# Designing a nanobody against a PH domain-containing protein

The target is a PH domain-containing protein from the Bacteroidota/Chlorobiota group.

Target sequence: MADESEQEYQAWQEDIQYLVDVLKESFESTDASYYQDDLNNILYVELEGLDDYSDEEITEIAKPILEELDLDFEDIFLLPKNV

Starting nanobody, numbered sequentially along the chain: QVQLVESGGGLVQPGGSLRLSCAASGRLGLFYTINWVRQPPGKGLEWVSGINLWTLSTTYADSVEGRFTIIRDNDKKMVYLQMTSLKTEDTAVYYCARTDVDDDEFEYEGQGTQVTVSS

In silico complex, binder last:
């Protein structure tokens, strides 16, 4: 008996986790995480090993994935994960 | 469409510092770079610096590397050019421009901001 907004939040989180999992696999990353700035509608995705890729390579891999999923964020940032 | 408006120019002595601002009138978009370009008096446009809007990686022309820093303020949808150790050769009108990551052409319509470095 979760209310409608709790179910929508959980579904939204599952969509984000799916994106992060696909990105992790696509970049052959060993560790991926995300966090949100809900006030500004920003998603930060952190991927171990991302700094081994050029911006061109990152765009070629990630742009089709982001366009396919079409999540409604103002900004999405792909950043190297500090380990 | 987005319009980019430059500000923060002025008169400064050699060795001085100045911070230029690039304000967007709308969404900047995900798959773009923001670039600073400049036009010295009587010369053509010269690329200065760029920032990828979604990886946040930065690039610089050799002539400014180590002296200028391009910065994005994610909260305010602003891009800055922090200039230090200014030289008379840096005198120019500075423009910010958006470029599609898949395209070489600059998208800009602002009047630019004048930077004058003089004793």
């Amino acid at each position: 008996m979760a209310d409608e907004s709790e179910q929508e939040y959980q579904a939204w989180q599952e969509d984000i986790q799916y994106l992060v999992d696909v990105l992790k696999e696509s970049f052959e990353s060993t560790d991926a995480s995300y966090y949100q700035d809900d006030l500004n509608n920003i998603l930060y995705v952190e991927l171990e090993g991302l700094d081994d890729y050029s911006d061109e390579e990152i765009t070629e891999i990630a742009k089709p994935i982001l366009e396919e999923l079409d999540l409604d964020f103002e900004d999405i940032f792909l950043l190297p994960k500090n380990v | 469409q987005v319009q980019l408006v430059e500000s923060g120019g002025g008169l400064v002595q050699p060795g001085g510092s100045l911070r230029l601002s690039c304000a967007a009138s709308g969404r900047l978009g995900l798959f773009y770079t923001i670039n600073w370009v400049r036009q010295p008096p009587g010369k053509g446009l010269e690329w200065v610096s760029g920032i990828n809007l979604w990886t946040l990686s930065t690039t610089y022309a050799d002539s400014v590397e180590g002296r200028f820093t391009i910065i994005r303020d994610n909260d305010k949808k602003m891009v800055y050019l922090q200039m230090t150790s200014l030289k008379t050769e840096d005198t120019a009108v500075y423009y910010c421009a958006r470029t599609d990551v898949d395209d070489d052409e600059f998208e800009y319509e602002g009047q630019g901001t004048q930077v004058t470095v003089s004793s």

All structures and binding outcomes here are computed predictions, not measurements.

## Round 1

Q: Binder T55, in the CDR2 loop, hydrogen-bonds to D55 of a target helix and rests against both D55 and I58. What's the verdict on T55W?

A: Unfavourable, with weaker predicted binding. The variant cannot be placed reliably on the target. Tryptophan removes the hydroxyl and adds a large ring, and either could upset a close fit. The starting design stays.

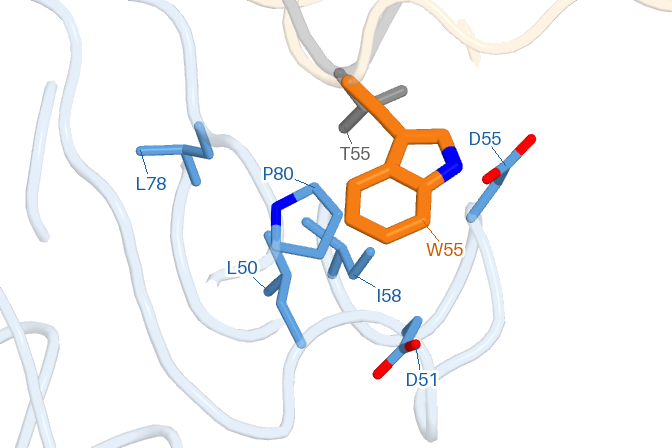
T55W near target D55, I58 and L78, with the old side chain gray, the new one orange and target residues blue. Dashes in these pictures mark polar contacts in a single prediction; the text goes by what most predictions agree on, which may be fewer bonds.

## Round 2

Q: Binder S57 also hydrogen-bonds to target D55. A quick check on S57Y: gain, loss, or wash?

A: A predicted loss, so the change is dropped. No trustworthy bound arrangement emerges. Tyrosine keeps a hydroxyl but holds it much farther from the backbone, probably too far to do serine's job.

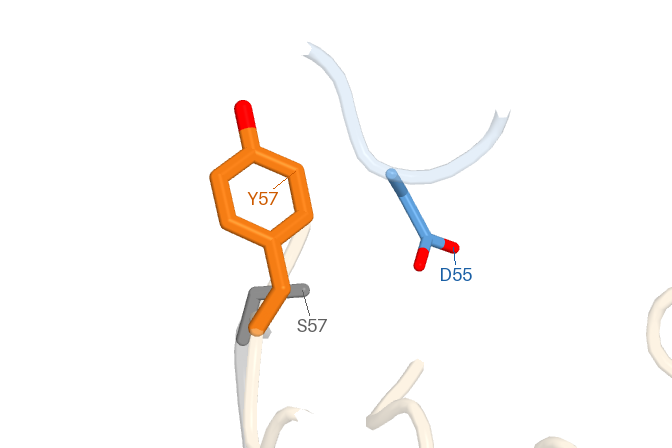
S57Y beside target D55.

## Round 3

Q: Binder R27, in CDR1, forms a salt bridge with target E74. Binder L56 touches target F77 and L79, and D102, in CDR3, pairs with target K63. Does R27H/L56A/D102S tend to improve or spoil binding?

A: It is predicted to spoil it and is set aside. The variant's position on the target is uncertain. Giving up charge pairing and hydrophobic surface together is a plausible cause, though no single change can be blamed.

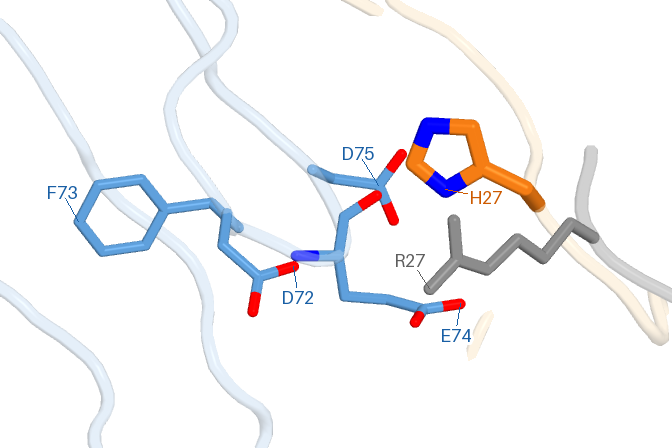
R27H near target F73, E74 and D75.

## Round 4

Q: Imagine a binder that differs from the best design so far only by S57R, replacing the serine that hydrogen-bonds to target D55. How would its affinity compare?

A: Its predicted affinity is higher, and S57R is carried forward. The arginine lies against target D55, forms a salt bridge with it and hydrogen-bonds to the backbone of target L50 and Y53. Elsewhere, binder N52 gains a hydrogen bond to target D55, while binder F31 loses touch with target E67. Arginine likely suits this spot because it both complements the acid and reaches backbone oxygens beyond serine's range.

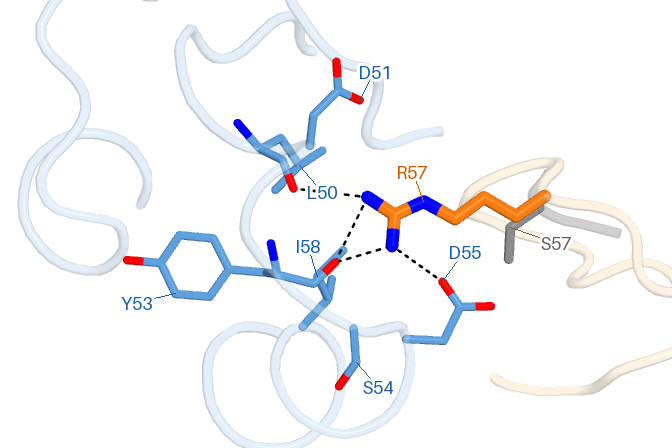
S57R among target L50, Y53 and D55.

## Round 5

Q: Binder W54 leans on I58 and T59 of the target helix, and its backbone hydrogen-bonds to that of L78 in a target strand. Is the W54L variant worse at binding than the best design so far?

A: No, it is predicted to be far better, and W54L is kept. Leucine preserves the backbone bond and now nestles against target L78, while binder F31 regains target E67. A smaller hydrophobic side chain may fit more comfortably between helix and strand, although the modest contact differences do not fully explain so large a gain.

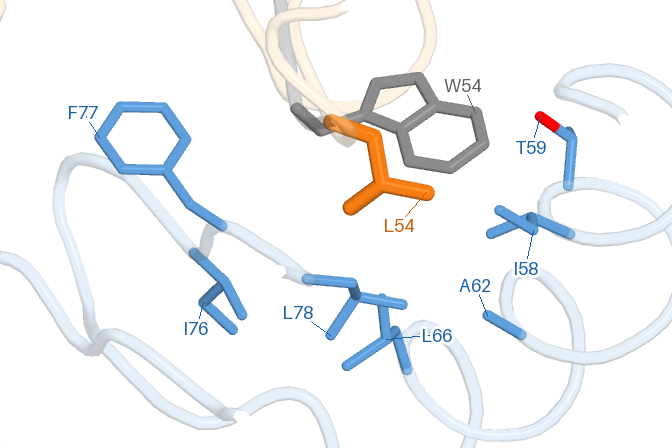
W54L with target I58, T59, A62 and L78.

## Round 6

Q: Binder T33 has no lasting target contact, D100 only grazes target K63, and D102 forms a salt bridge with that lysine. What's the verdict on T33I/D100E/D102G?

A: Neutral: predicted binding is about the same, and none is adopted. I33 and E100 find no steady partner, and G102 just brushes target E56. Binder V101 now meets target D55 and E56, and F31 meets target T59, but binder T55 and R57 lose contacts with target D55. These shifts and the lost salt bridge may roughly cancel.

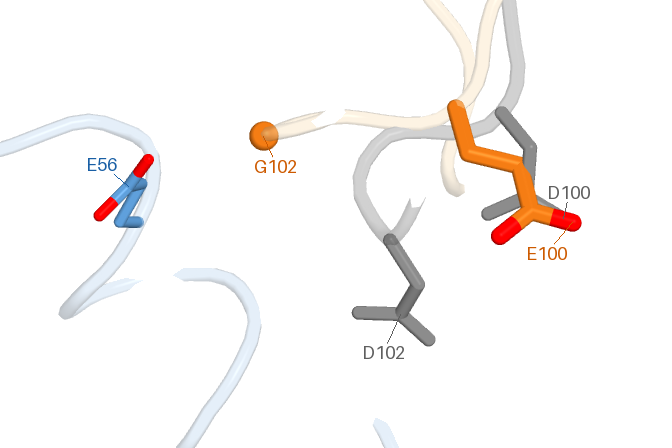
D102G and D100E near target E56, with the old binder laid onto the new pose.

## Round 7

Q: D102Q removes the charge that pairs binder D102 with target K63. Gain, loss, or wash?

A: A wash in the prediction, so D102 stays. Both Q102 and binder F31 come to touch target T59. The salt bridge appears replaceable, perhaps because the new packing compensates for it.

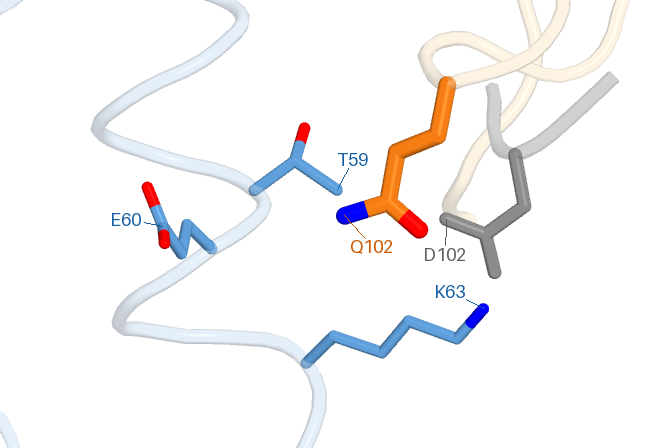
D102Q beside target T59, E60 and K63.

## Round 8

Q: Binder R57 pairs with target D55 and bonds to the backbone of target L50 and Y53. Could you tell me whether R57Y improves or spoils binding?

A: It is expected to spoil it, and arginine remains. Tyrosine still touches target D55, but the salt bridge and backbone bonds disappear. This suggests that arginine's value lies in its charge and hydrogen-bond donors, which bulk cannot replace.

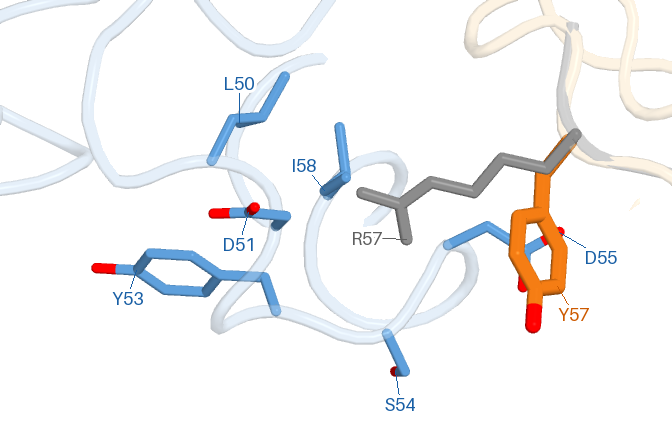
R57Y with target L50, Y53 and D55.

## Round 9

Q: Picture the best design so far with only T33I, at a CDR1 position that makes no consistent target contact. How would its affinity compare?

A: Predicted affinity is roughly unchanged, and the change is not kept. Isoleucine does not engage the target either. Binder T55 loses its packing against target D55, and D102 its salt bridge with target K63, again suggesting that this charge pair is dispensable.

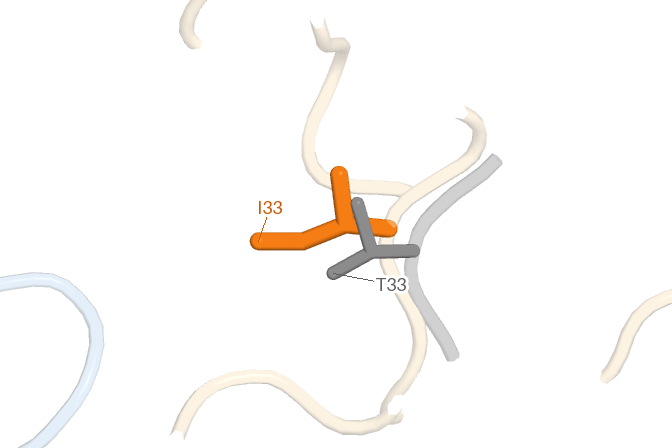
T33I, with no target residue close enough to draw.

## Round 10

Q: Binder N52, in CDR2, sits against target D55. Does the N52T variant bind worse than the best design so far?

A: No, they are predicted to be comparable, so N52 stays. Threonine keeps the contact and adds a hydrogen bond to target D55, while binder F31 and V101 gain contacts along that helix. Possibly offsetting this, binder R72 leaves target F77, and D102 no longer pairs with target K63.

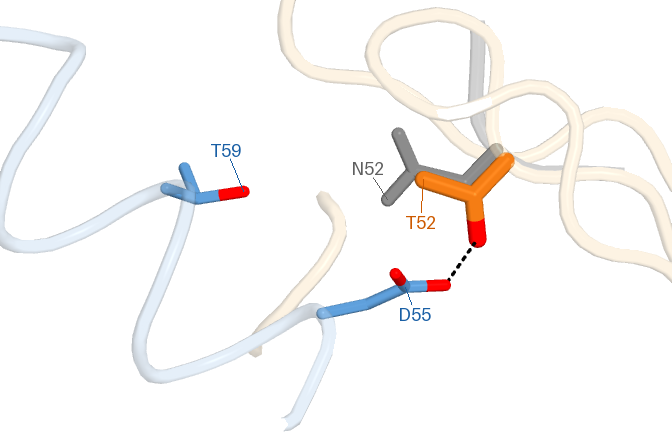
N52T next to target D55 and T59.

## Round 11

Q: Binder T55 touches target D55 and I58 and hydrogen-bonds to the former. What's the verdict on T55I, which keeps a branched side chain?

A: Unfavourable, with weaker modelled binding, and threonine is retained. Isoleucine touches the same residues but loses the hydrogen bond, and binder N52 and R57 lose their packing against target D55. New salt bridges, from binder R57 to target D51 and binder K77 to target D75, seem not to compensate. As with T55W, the missing hydroxyl is a likely cause.

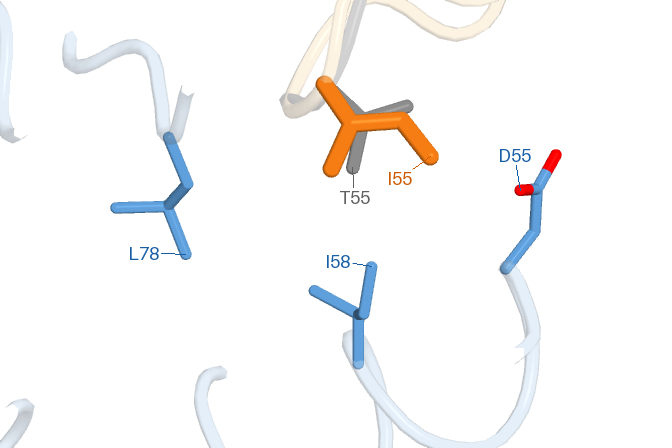
T55I with target D55, I58 and L78.

## Round 12

Q: Binder N52 touches target D55, D100 skims target K63, and D102 forms a salt bridge with it. A quick check on N52T/D100E/D102L: gain, loss, or wash?

A: A predicted gain, and all three changes are carried forward. T52 hydrogen-bonds to target D55, E100 has no stable contact, and L102 lies along target E56, T59 and E60. Binder F31 adds target T59, K77 switches its salt bridge from target E74 to D75, and R72 leaves target F77.

Leucine may cover the nonpolar parts of these helix side chains without bringing a negative charge near the glutamates. N52T alone is neutral in round 10, but neither other change is tried alone, so the credit belongs to the combination.

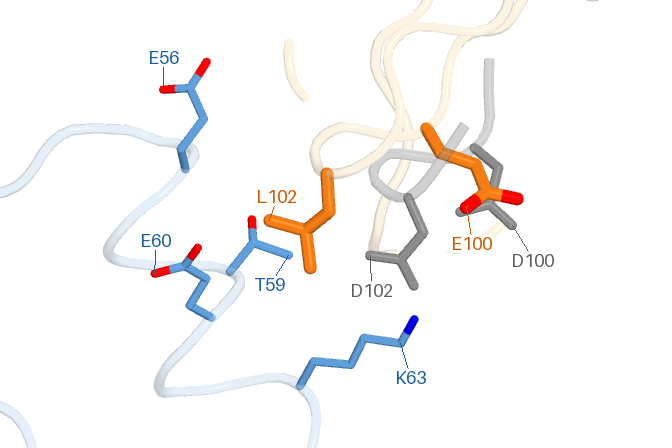
D102L and D100E with target E56, T59, E60 and K63.

## Round 13

Q: Binder L54 touches target L78 and shares a backbone hydrogen bond with it. Does L54I tend to improve or spoil binding?

A: The prediction suggests neither, and leucine stays. Isoleucine keeps both interactions, and binder L30 gains contact with target F77. The site seems to accept either shape of medium-sized hydrophobic side chain.

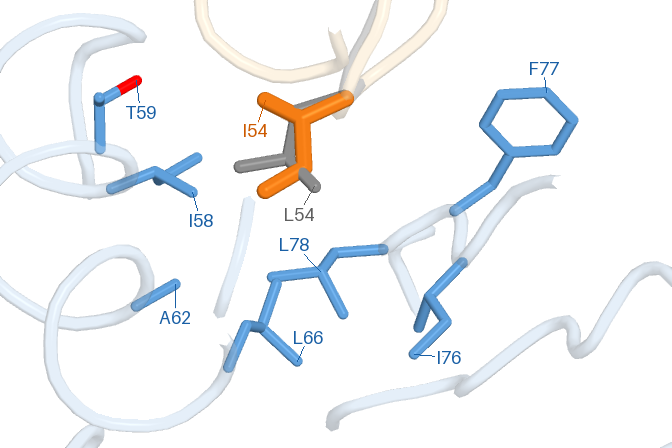
L54I among target I58, A62, F77 and L78.

## Round 14

Q: Binder F31, in CDR1, spans target T59, K63, L66 and E67. Binder T52 bonds to target D55, and L54 holds target L78. How would affinity compare with F31Q/T52Y/L54T?

A: Predicted affinity is far lower, and the set is discarded. Q31 retains only target K63. Y52 hydrogen-bonds to target T59 and the backbone of D55 and T59, while T54 keeps the L78 interactions. However, binder R27 loses its salt bridge, L30 its contact with target D75, and T55 its hydrogen bond. Reduced hydrophobic coverage and disturbed neighbours may outweigh the new bonds, but the three effects cannot be separated.

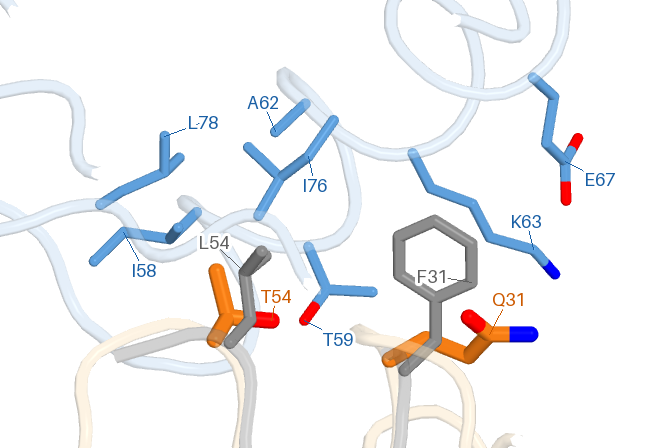
L54T and F31Q with target T59, K63, E67 and L78.

## Round 15

Q: Binder R27 pairs with target E74 and bonds to the backbone of F73 in the same loop. Along the target helix, binder F31 covers T59, K63, L66 and E67, and L102 covers E56, T59 and E60. Is R27H/F31W/L102H worse at binding than the best design so far?

A: Yes, it is predicted to be worse and is not adopted. H27 merely touches target E74. W31 gains a hydrogen bond to target E67 but loses T59, and H102 keeps only target E56. Binder V101 also leaves target T59. Weaker anchoring at the loop and thinner coverage of the helix could both contribute.

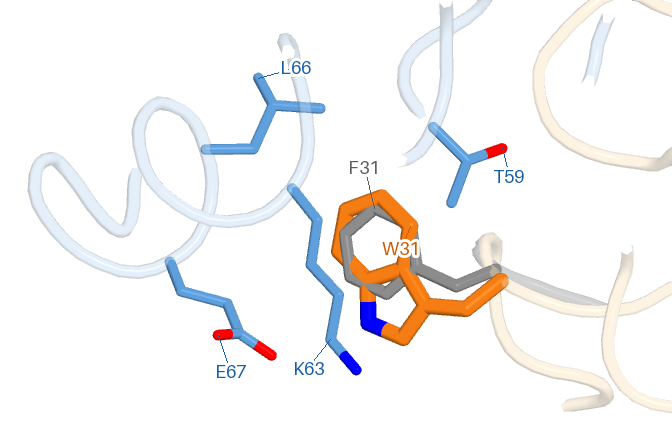
F31W alongside target T59, K63, L66 and E67.

## Round 16

Q: Binder T55 hydrogen-bonds to target D55, L56 rests on target F77, and R57 engages target D55, L50 and Y53. What's the verdict on T55W/L56V/R57Y?

A: Strongly unfavourable, with far weaker predicted binding, so nothing is kept. The modelled complex is too uncertain to assign contacts. T55W and R57Y are each unfavourable alone in earlier rounds, so losing the polar grip around target D55 is a reasonable explanation. The part played by L56V is unknown.

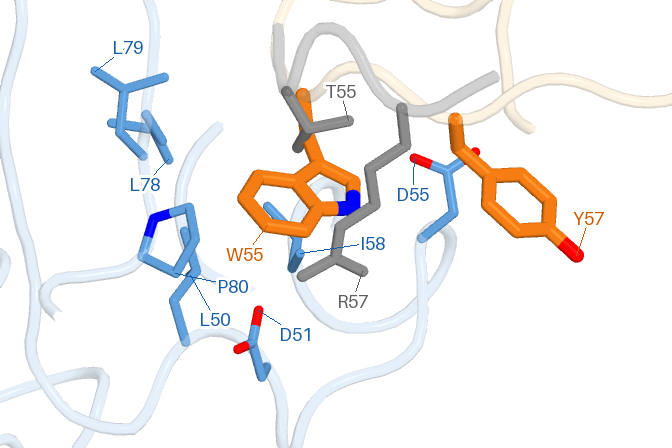
T55W and R57Y near target L50, D55, I58 and L78.

## Round 17

Q: T55P replaces the binder threonine that bonds to target D55 and touches target I58. Gain, loss, or wash?

A: A large predicted loss, and T55 stays. No dependable placement is found. Proline lacks both the hydroxyl and a backbone NH, and its ring may distort the loop right beside binder L54's backbone bond to the target.

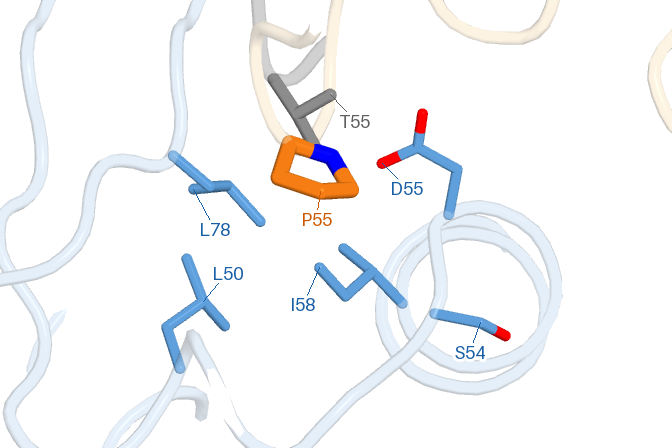
T55P near target D55, I58 and L78, with the variant laid onto the earlier design's pose.

## Round 18

Q: Imagine changing only binder R57, with its salt bridge to target D55 and bonds to the backbone of target L50 and Y53. How would the affinity of R57I compare?

A: Computed affinity is lower, so arginine is retained. Isoleucine touches target D55 but makes none of those polar interactions, and binder T55 loses its packing against D55. As with tyrosine, simple contact appears insufficient.

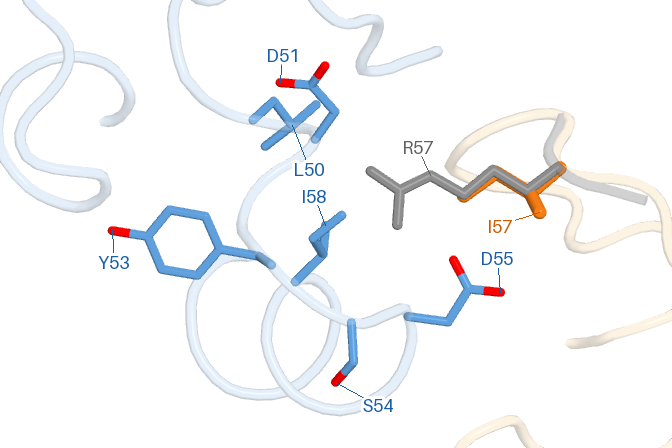
R57I with target L50, Y53 and D55.

## What this target wants from a binder

The overall best design carries N52T/W54L/S57R/D100E/D102L. It is predicted to bind far better than the start, and its interface is modelled with confidence.

Final sequence: QVQLVESGGGLVQPGGSLRLSCAASGRLGLFYTINWVRQPPGKGLEWVSGITLLTLRTTYADSVEGRFTIIRDNDKKMVYLQMTSLKTEDTAVYYCARTEVLDDEFEYEGQGTQVTVSS

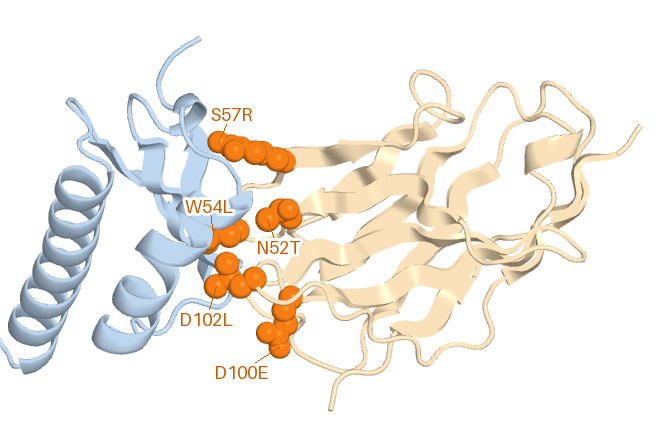
The whole final complex, with the target pale blue, the binder pale orange and side chains that differ from the start as orange spheres.

The predictions favour a polar cluster around target D55. Binder position 57 does best with arginine, which also reaches the target backbone, and position 55 with threonine and its hydroxyl. Position 52 accepts threonine or asparagine. At position 54, leucine or isoleucine suits the backbone pairing with target L78, and replacing tryptophan with leucine gives the largest predicted gain.

The favoured design covers the target helix with hydrophobic F31, V101 and L102, and does without a salt bridge to target K63. Binder L56 and N74 rest on target F77, while positively charged R27, R72 and K77 meet target E74 and D75. Support for these residues comes from modelled contacts or combined changes, so it is less direct.

The predictions argue against tyrosine or isoleucine at binder position 57, tryptophan, isoleucine or proline at 55, and tryptophan at 54. They also disfavour combinations that give up R27's salt bridge along with hydrophobic contacts, even when new hydrogen bonds appear elsewhere.